# A minibinder against an ArsR family regulator

The target is an ArsR family transcriptional regulator from Acidobacteriota. Its site combines a helical face, rich in nonpolar side chains, with neighbouring strands that carry acidic and aromatic residues. The binder is a helical protein of 75 residues.

Target sequence: MSSGEVEATAKAKPKRAIEVLRDRQGGMSKELKEYFNAQQKVRKALRGALQAGPKTVPQVAAETRIESSAVLWHLMAMRRYGEVTDGPEQDGYVLYRLKGA

Starting binder: SKKADPKLMREAVRVLQESDSREAAVEIVSSLFGINPERANEIADVIAKGKGKKDSEEVLKKVEELLEEFEDEDN

Predicted structure:
């Protein structure tokens, strides 16, 4: 039982400061949700492009209309997670594929 | 982070040579190589000077040399 019984010390109850900050906290949560949803849409699009087989960054960018730098960023993240594997080069670019595909 | 896979470093250089966004290049370089934005901007400069060239190996070599300089400065 390592939790201190701190009943008597945390006293100055926040008046309305918590309620004022609530909107900021909600806004940050909304922004985080929107950011997360945008990232998931990108990864879903990348998975869709790779369903038919291995593709390079330019090929994926052309199919999805996602900026090639964003494609690169997400493919490298997906590779780190083990969702995508990198293969040989084609036309000077790495071919990526869905693991298990 | 200091020892990124050479194939992936080459890939990043080649893709970023074709990128139109300098801010995206700095962000990717900073994240990929684990360096601060000011140093990432120096790397992005080297990549930008290589735009339009098909010889990404020369650009990659310059990037590797700069990364080594950063490591030397940290020691």

At the outset, binder helix 1 lies along the target's strands, from Asp86 to Tyr96, while helix 2 meets the target's helical face at Ser69 and Trp73. All structures and effects here come from comparing computed models, not from measurement. Each variant is built on, and judged against, the current lead, the best design so far.

## The strand edge and the helical face

With Lys7Arg + Ser31Leu, predicted affinity rises. Arg7 keeps the lysine's salt bridge to target Asp86 and hydrogen bond to the Gly87 backbone, but leans on target Glu89 instead of Val94. Leu31 extends from target Trp73 to Met76, a greasy patch that probably suits leucine better than serine. Either could be responsible, and both enter the current lead.

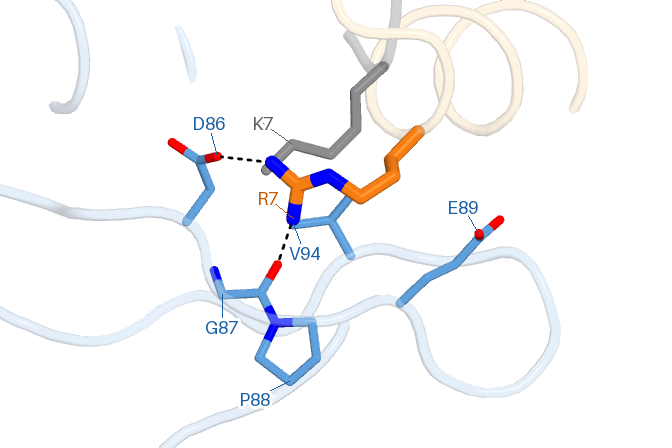
Lys7Arg beside target Asp86, Gly87, Glu89 and Val94, with the old side chain gray, the new one orange and target residues blue. Here and below, any dashes link polar atoms that lie close in one sampled model; the discussion ignores those that don't recur across predictions.

Ala12Met + Leu31Val is predicted to impair binding and is dropped. Methionine, like alanine, only grazes target Leu72. The shorter valine keeps target Met76 but loses Trp73, which may account for the decline.

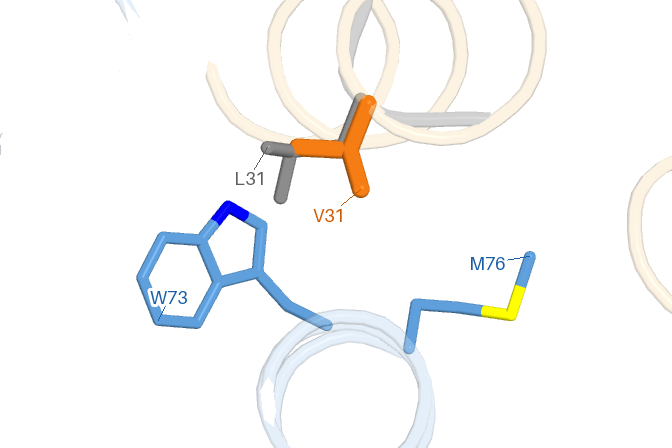
Leu31Val near target Trp73 and Met76, with the old binder superposed on the new pose.

Leu32Met is expected to enhance affinity and joins the current lead. Leucine scarcely reaches target Met76, whereas methionine settles against it, and its backbone hydrogen-bonds to target Arg79. The flexible, unbranched chain seems to fit this surface better.

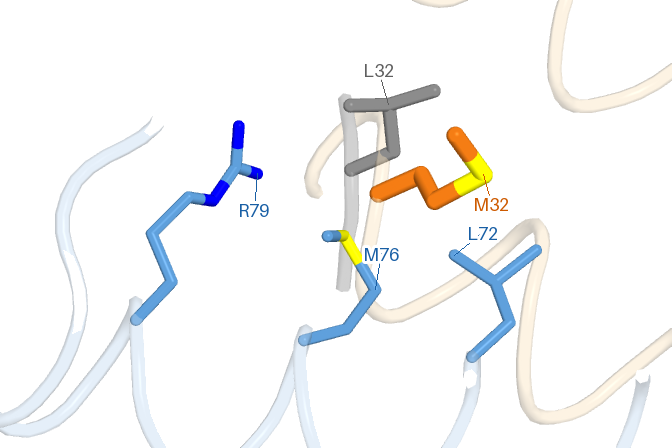
Leu32Met with target Leu72, Met76 and Arg79.

## Helix 1 and the periphery

Predicted affinity falls sharply with Ala4Arg + Glu64Phe. Neither position, in the binder's opening loop and helix 4 respectively, holds a stable target contact before or after. Binder Met32 loses its bond to target Arg79, but the contacts do not explain how these replacements cost so much.

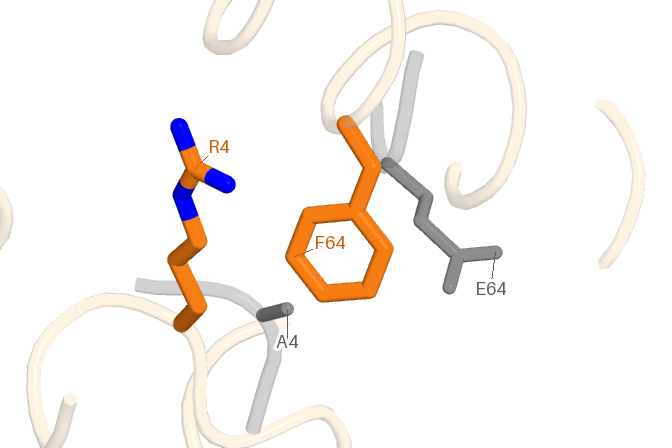
Ala4Arg + Glu64Phe, with no target residue close enough to draw.

Arg7Gln + Ser30Asn is expected to reduce affinity greatly. Glutamine preserves the hydrogen bond to target Gly87 but, being neutral, gives up the salt bridge to Asp86. The bond from binder Met32 to target Arg79 also goes. Position 30 stays off the target, so the missing charge is the likelier cause.

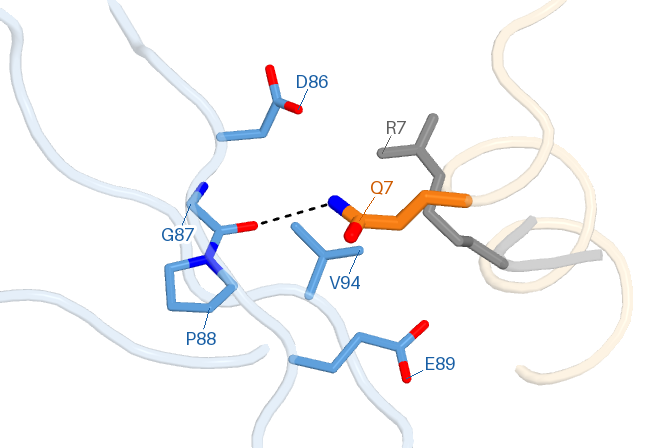
Arg7Gln beside target Asp86, Gly87, Glu89 and Val94.

For Glu11Ser + Val15Ile, predicted affinity falls. Binder Glu11 hydrogen-bonds to both the target's Val94 backbone and Tyr96, and the short serine retains only the first bond. Ile15 trades target Ser69 for Val57, and the binder shifts on the site, making blame hard to assign. The current lead stands.

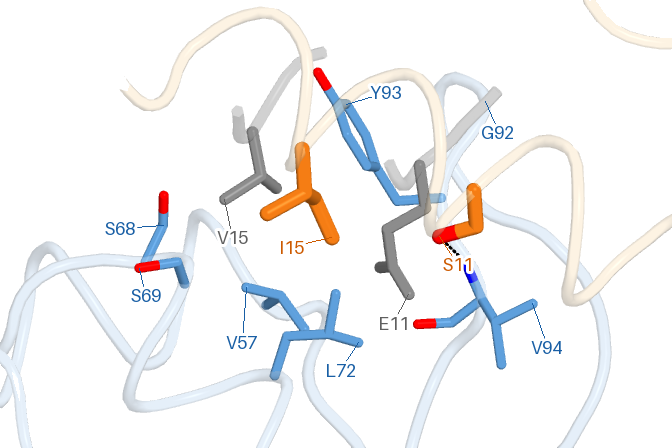
Glu11Ser + Val15Ile among target Val57, Ser69, Leu72, Tyr93 and Val94.

Arg14Lys + Ala24Leu is predicted to improve binding. Lysine still rests on target Gly92 and Tyr93, though without arginine's hydrogen bond to the Gly92 backbone. On helix 2, Leu24 covers target Ser69 and Trp73, where alanine makes no lasting contact. That added packing plausibly drives the gain, although it is not tested alone. Both replacements are carried forward.

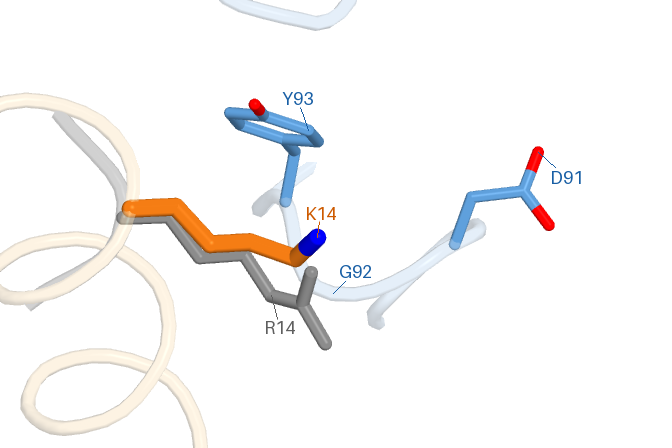
Arg14Lys next to target Asp91, Gly92 and Tyr93.

Glu11Ser + Gly34Asp brings a large fall in predicted affinity. Serine again lets go of target Tyr96, and binder Met32 slips off target Leu72. Asp34 merely brushes target Arg80, and giving up a flexible glycine may also strain the binder's loop.

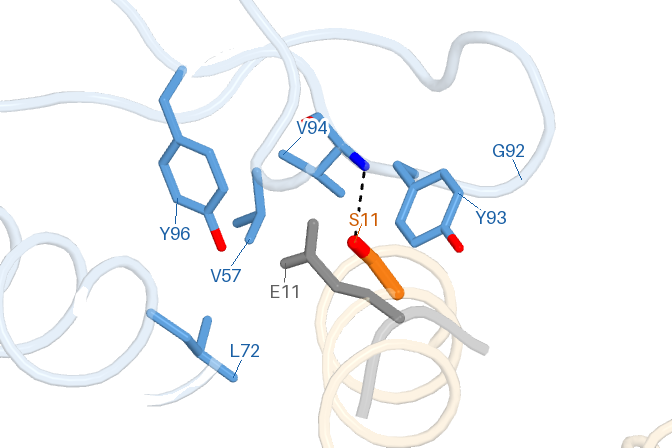
Glu11Ser facing target Tyr93, Val94 and Tyr96.

Ala4Arg + Lys54Pro is expected to reduce affinity. Both positions lie in binder loops, and neither the old nor the new residues engage the target. Proline restricts the backbone, but the contacts offer no explanation.

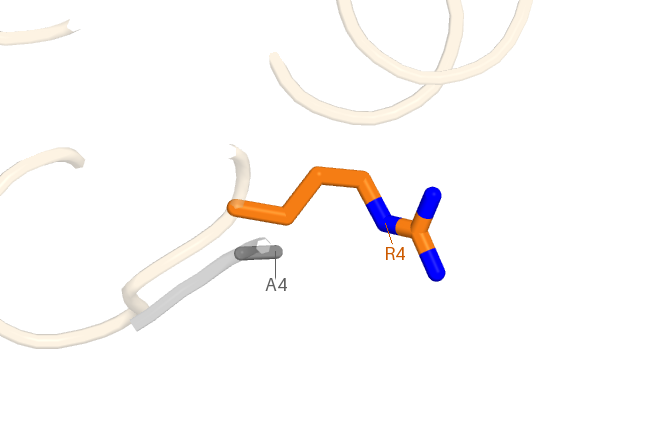
Ala4Arg, with no target residue within drawing range.

With Ala4Arg + Ile47Met, predicted affinity also falls. Position 47, in binder helix 3, has no persistent target contact with either side chain, nor does position 4. An effect on the binder's own packing is possible but unproven.

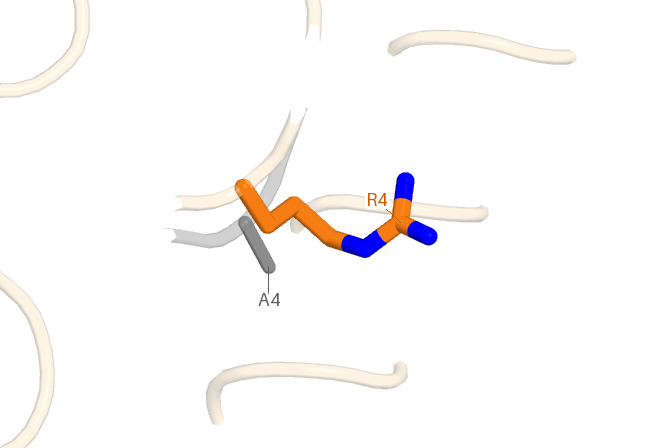
Ala4Arg, with no target residue near enough to show.

Ala4Arg + Val15Ile leaves predicted affinity about level and is not adopted. Isoleucine keeps valine's contacts with target Ser68, Ser69, Leu72 and Tyr93 and adds Val57, while Arg4 remains unengaged. There appears to be room for the extra carbon, though a gain there could be masking a cost from Arg4.

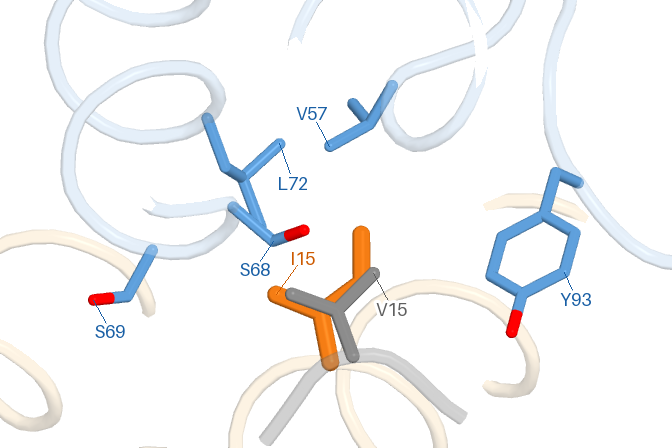
Val15Ile among target Val57, Ser68, Ser69, Leu72 and Tyr93.

Ala4Arg + Glu11Ser is predicted to impair binding. Arg4 still finds no partner, and serine forfeits the hydrogen bond to target Tyr96. Binder Leu8 now leans on that ring, apparently without making up the loss. Every variant containing Ser11 fares worse, which suggests that glutamate's reach matters, although this replacement never appears alone.

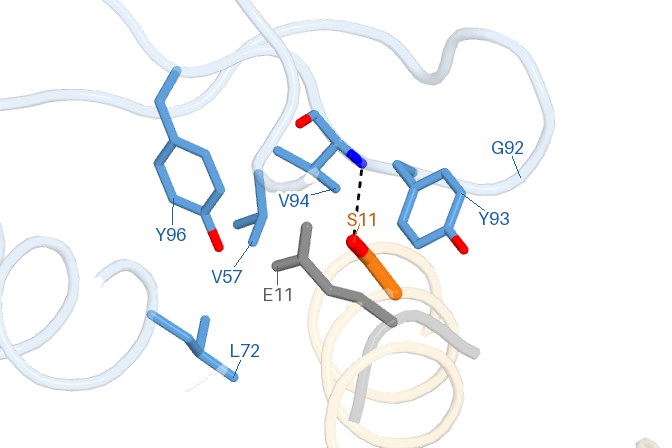
Glu11Ser near target Leu72, Tyr93, Val94 and Tyr96.

## Helix 2 around target Trp73

Glu23Trp + Ile28Thr makes little difference to predicted affinity, so the current lead stays. Position 23 exchanges a salt bridge with target Arg16 for packing against Trp73. The smaller Thr28 keeps target Leu72 and Trp73 but loses Ser69. Gains and losses may simply cancel.

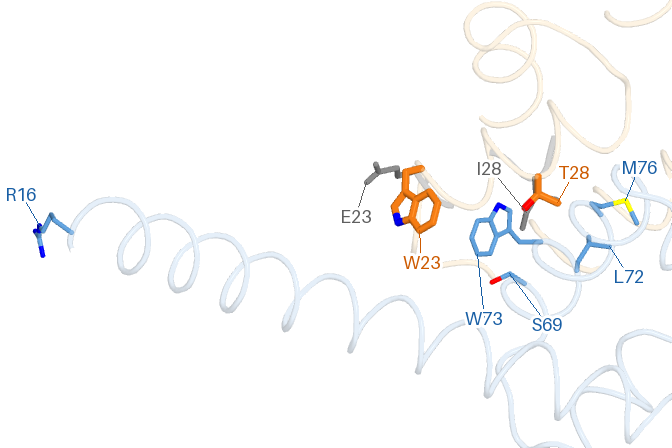
Glu23Trp + Ile28Thr with target Arg16, Ser69, Leu72 and Trp73.

Glu27Ala + Ile28Met is expected to reduce affinity substantially. Alanine cannot accept the hydrogen bond that glutamate takes from target Trp73. Met28 loses target Ser69, and binder Met32 loses its bond to target Arg79. Since the Thr28 variant sheds the same Ser69 contact without net harm, suspicion falls on Ala27 or on methionine's different shape.

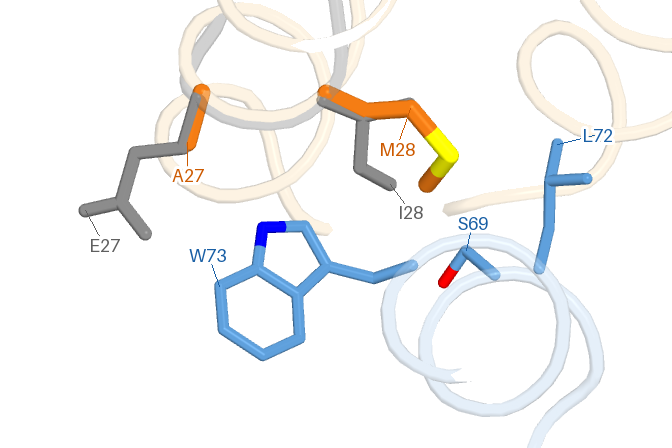
Glu27Ala + Ile28Met near target Ser69, Leu72 and Trp73, with the old binder superposed on the new pose.

## Charged and nonpolar contacts across both helices

With Arg7Met + Val15Ala, predicted affinity falls steeply. The binder can no longer be placed reliably, so its new contacts are unknown. Methionine lacks the charge that pairs with target Asp86, and alanine would fill less of the space beside target Leu72 and Tyr93.

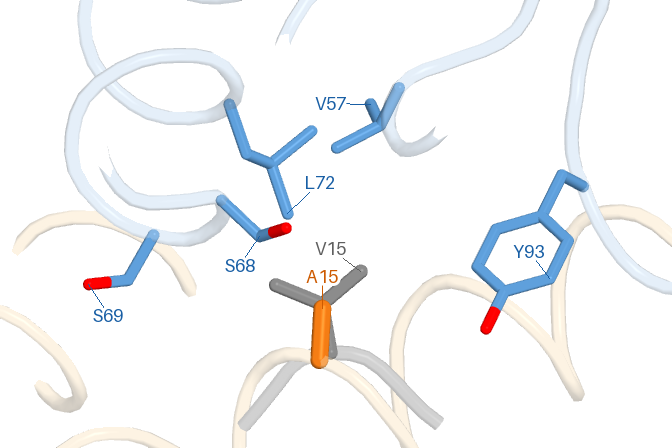
Val15Ala by target Val57, Leu72 and Tyr93, with the variant overlaid on the earlier design's pose.

Glu23Gln + Met32Glu is predicted to impair binding severely, and no trustworthy arrangement of the complex emerges. Glutamine cannot form the salt bridge to target Arg16, yet the Trp23 variant tolerates that loss. Putting a carboxylate where methionine meets target Leu72 and Met76 is probably the greater problem.

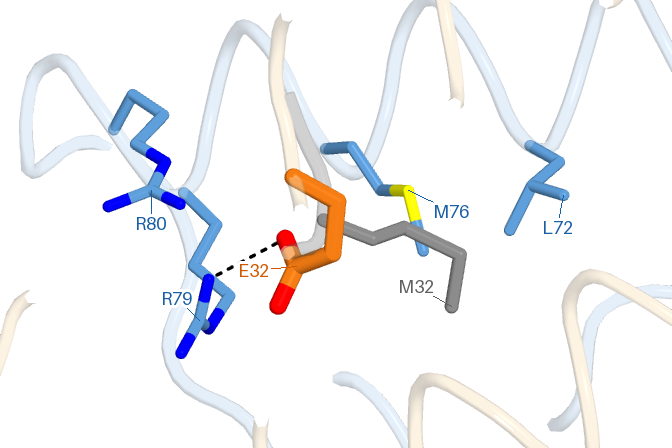
Met32Glu with target Leu72, Met76, Arg79 and Arg80.

Leu8Ala + Glu11Gln is expected to reduce affinity markedly, leaving the binder's position uncertain. Leu8 only skims target Arg79, Val94 and Tyr96 in the current lead, but it may help seat helix 1. Glutamine has glutamate's length with different charge and hydrogen bonding, which could upset the bonds to target Val94 and Tyr96.

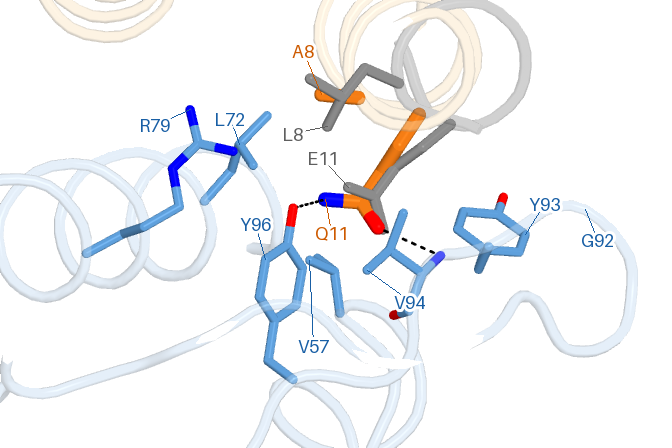
Leu8Ala + Glu11Gln near target Arg79, Tyr93, Val94 and Tyr96.

Arg7Tyr alone causes a large fall in predicted affinity, with no dependable model of the complex. This isolates position 7 as important. Presumably a neutral, rigid ring cannot reproduce arginine's hold on target Asp86 and Gly87, a reading that also fits the Gln7 and Met7 variants, which lack the charge.

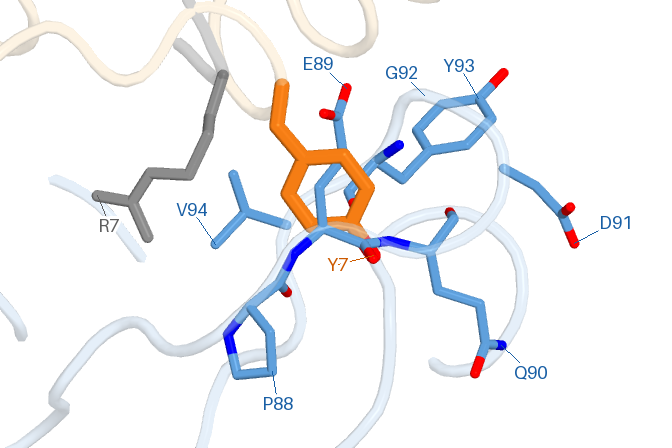
Arg7Tyr near target Pro88, Glu89 and Val94, with the variant overlaid on the earlier design's pose.

## The interface as a whole

The best design carries Lys7Arg + Arg14Lys + Ala24Leu + Ser31Leu + Leu32Met, and its predicted affinity is far above that of the starting binder.

Final binder: SKKADPRLMREAVKVLQESDSRELAVEIVSLMFGINPERANEIADVIAKGKGKKDSEEVLKKVEELLEEFEDEDN

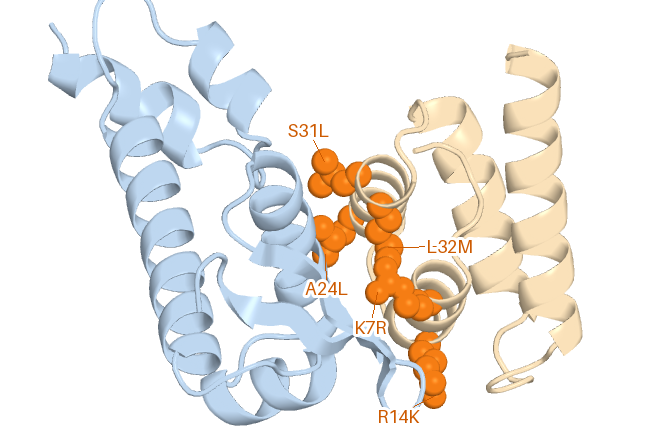
The final complex, with the target pale blue, the binder pale orange and side chains that differ from the start as orange spheres.

Along the target's strands, the predictions favor long, charged side chains on helix 1. Binder Arg7 pairs with target Asp86, and binder Glu11 reaches the target's Val94 backbone and Tyr96. Binder Arg10, never varied, pairs with target Glu89. Beside them, position 15 suits a branched nonpolar residue, valine or apparently isoleucine.

On the helical face, they favor nonpolar coverage of target Leu72, Trp73 and Met76 by binder Leu24, Ile28, Leu31 and Met32, with binder Glu27 hydrogen-bonding to the tryptophan. Of these, only Met32 is supported by a replacement made alone.

The models argue against a neutral residue at binder position 7 and, on the evidence of paired replacements, against shortening positions 11, 15, 27 or 31 or putting an acid at 32. Replacements away from the interface show no predicted benefit.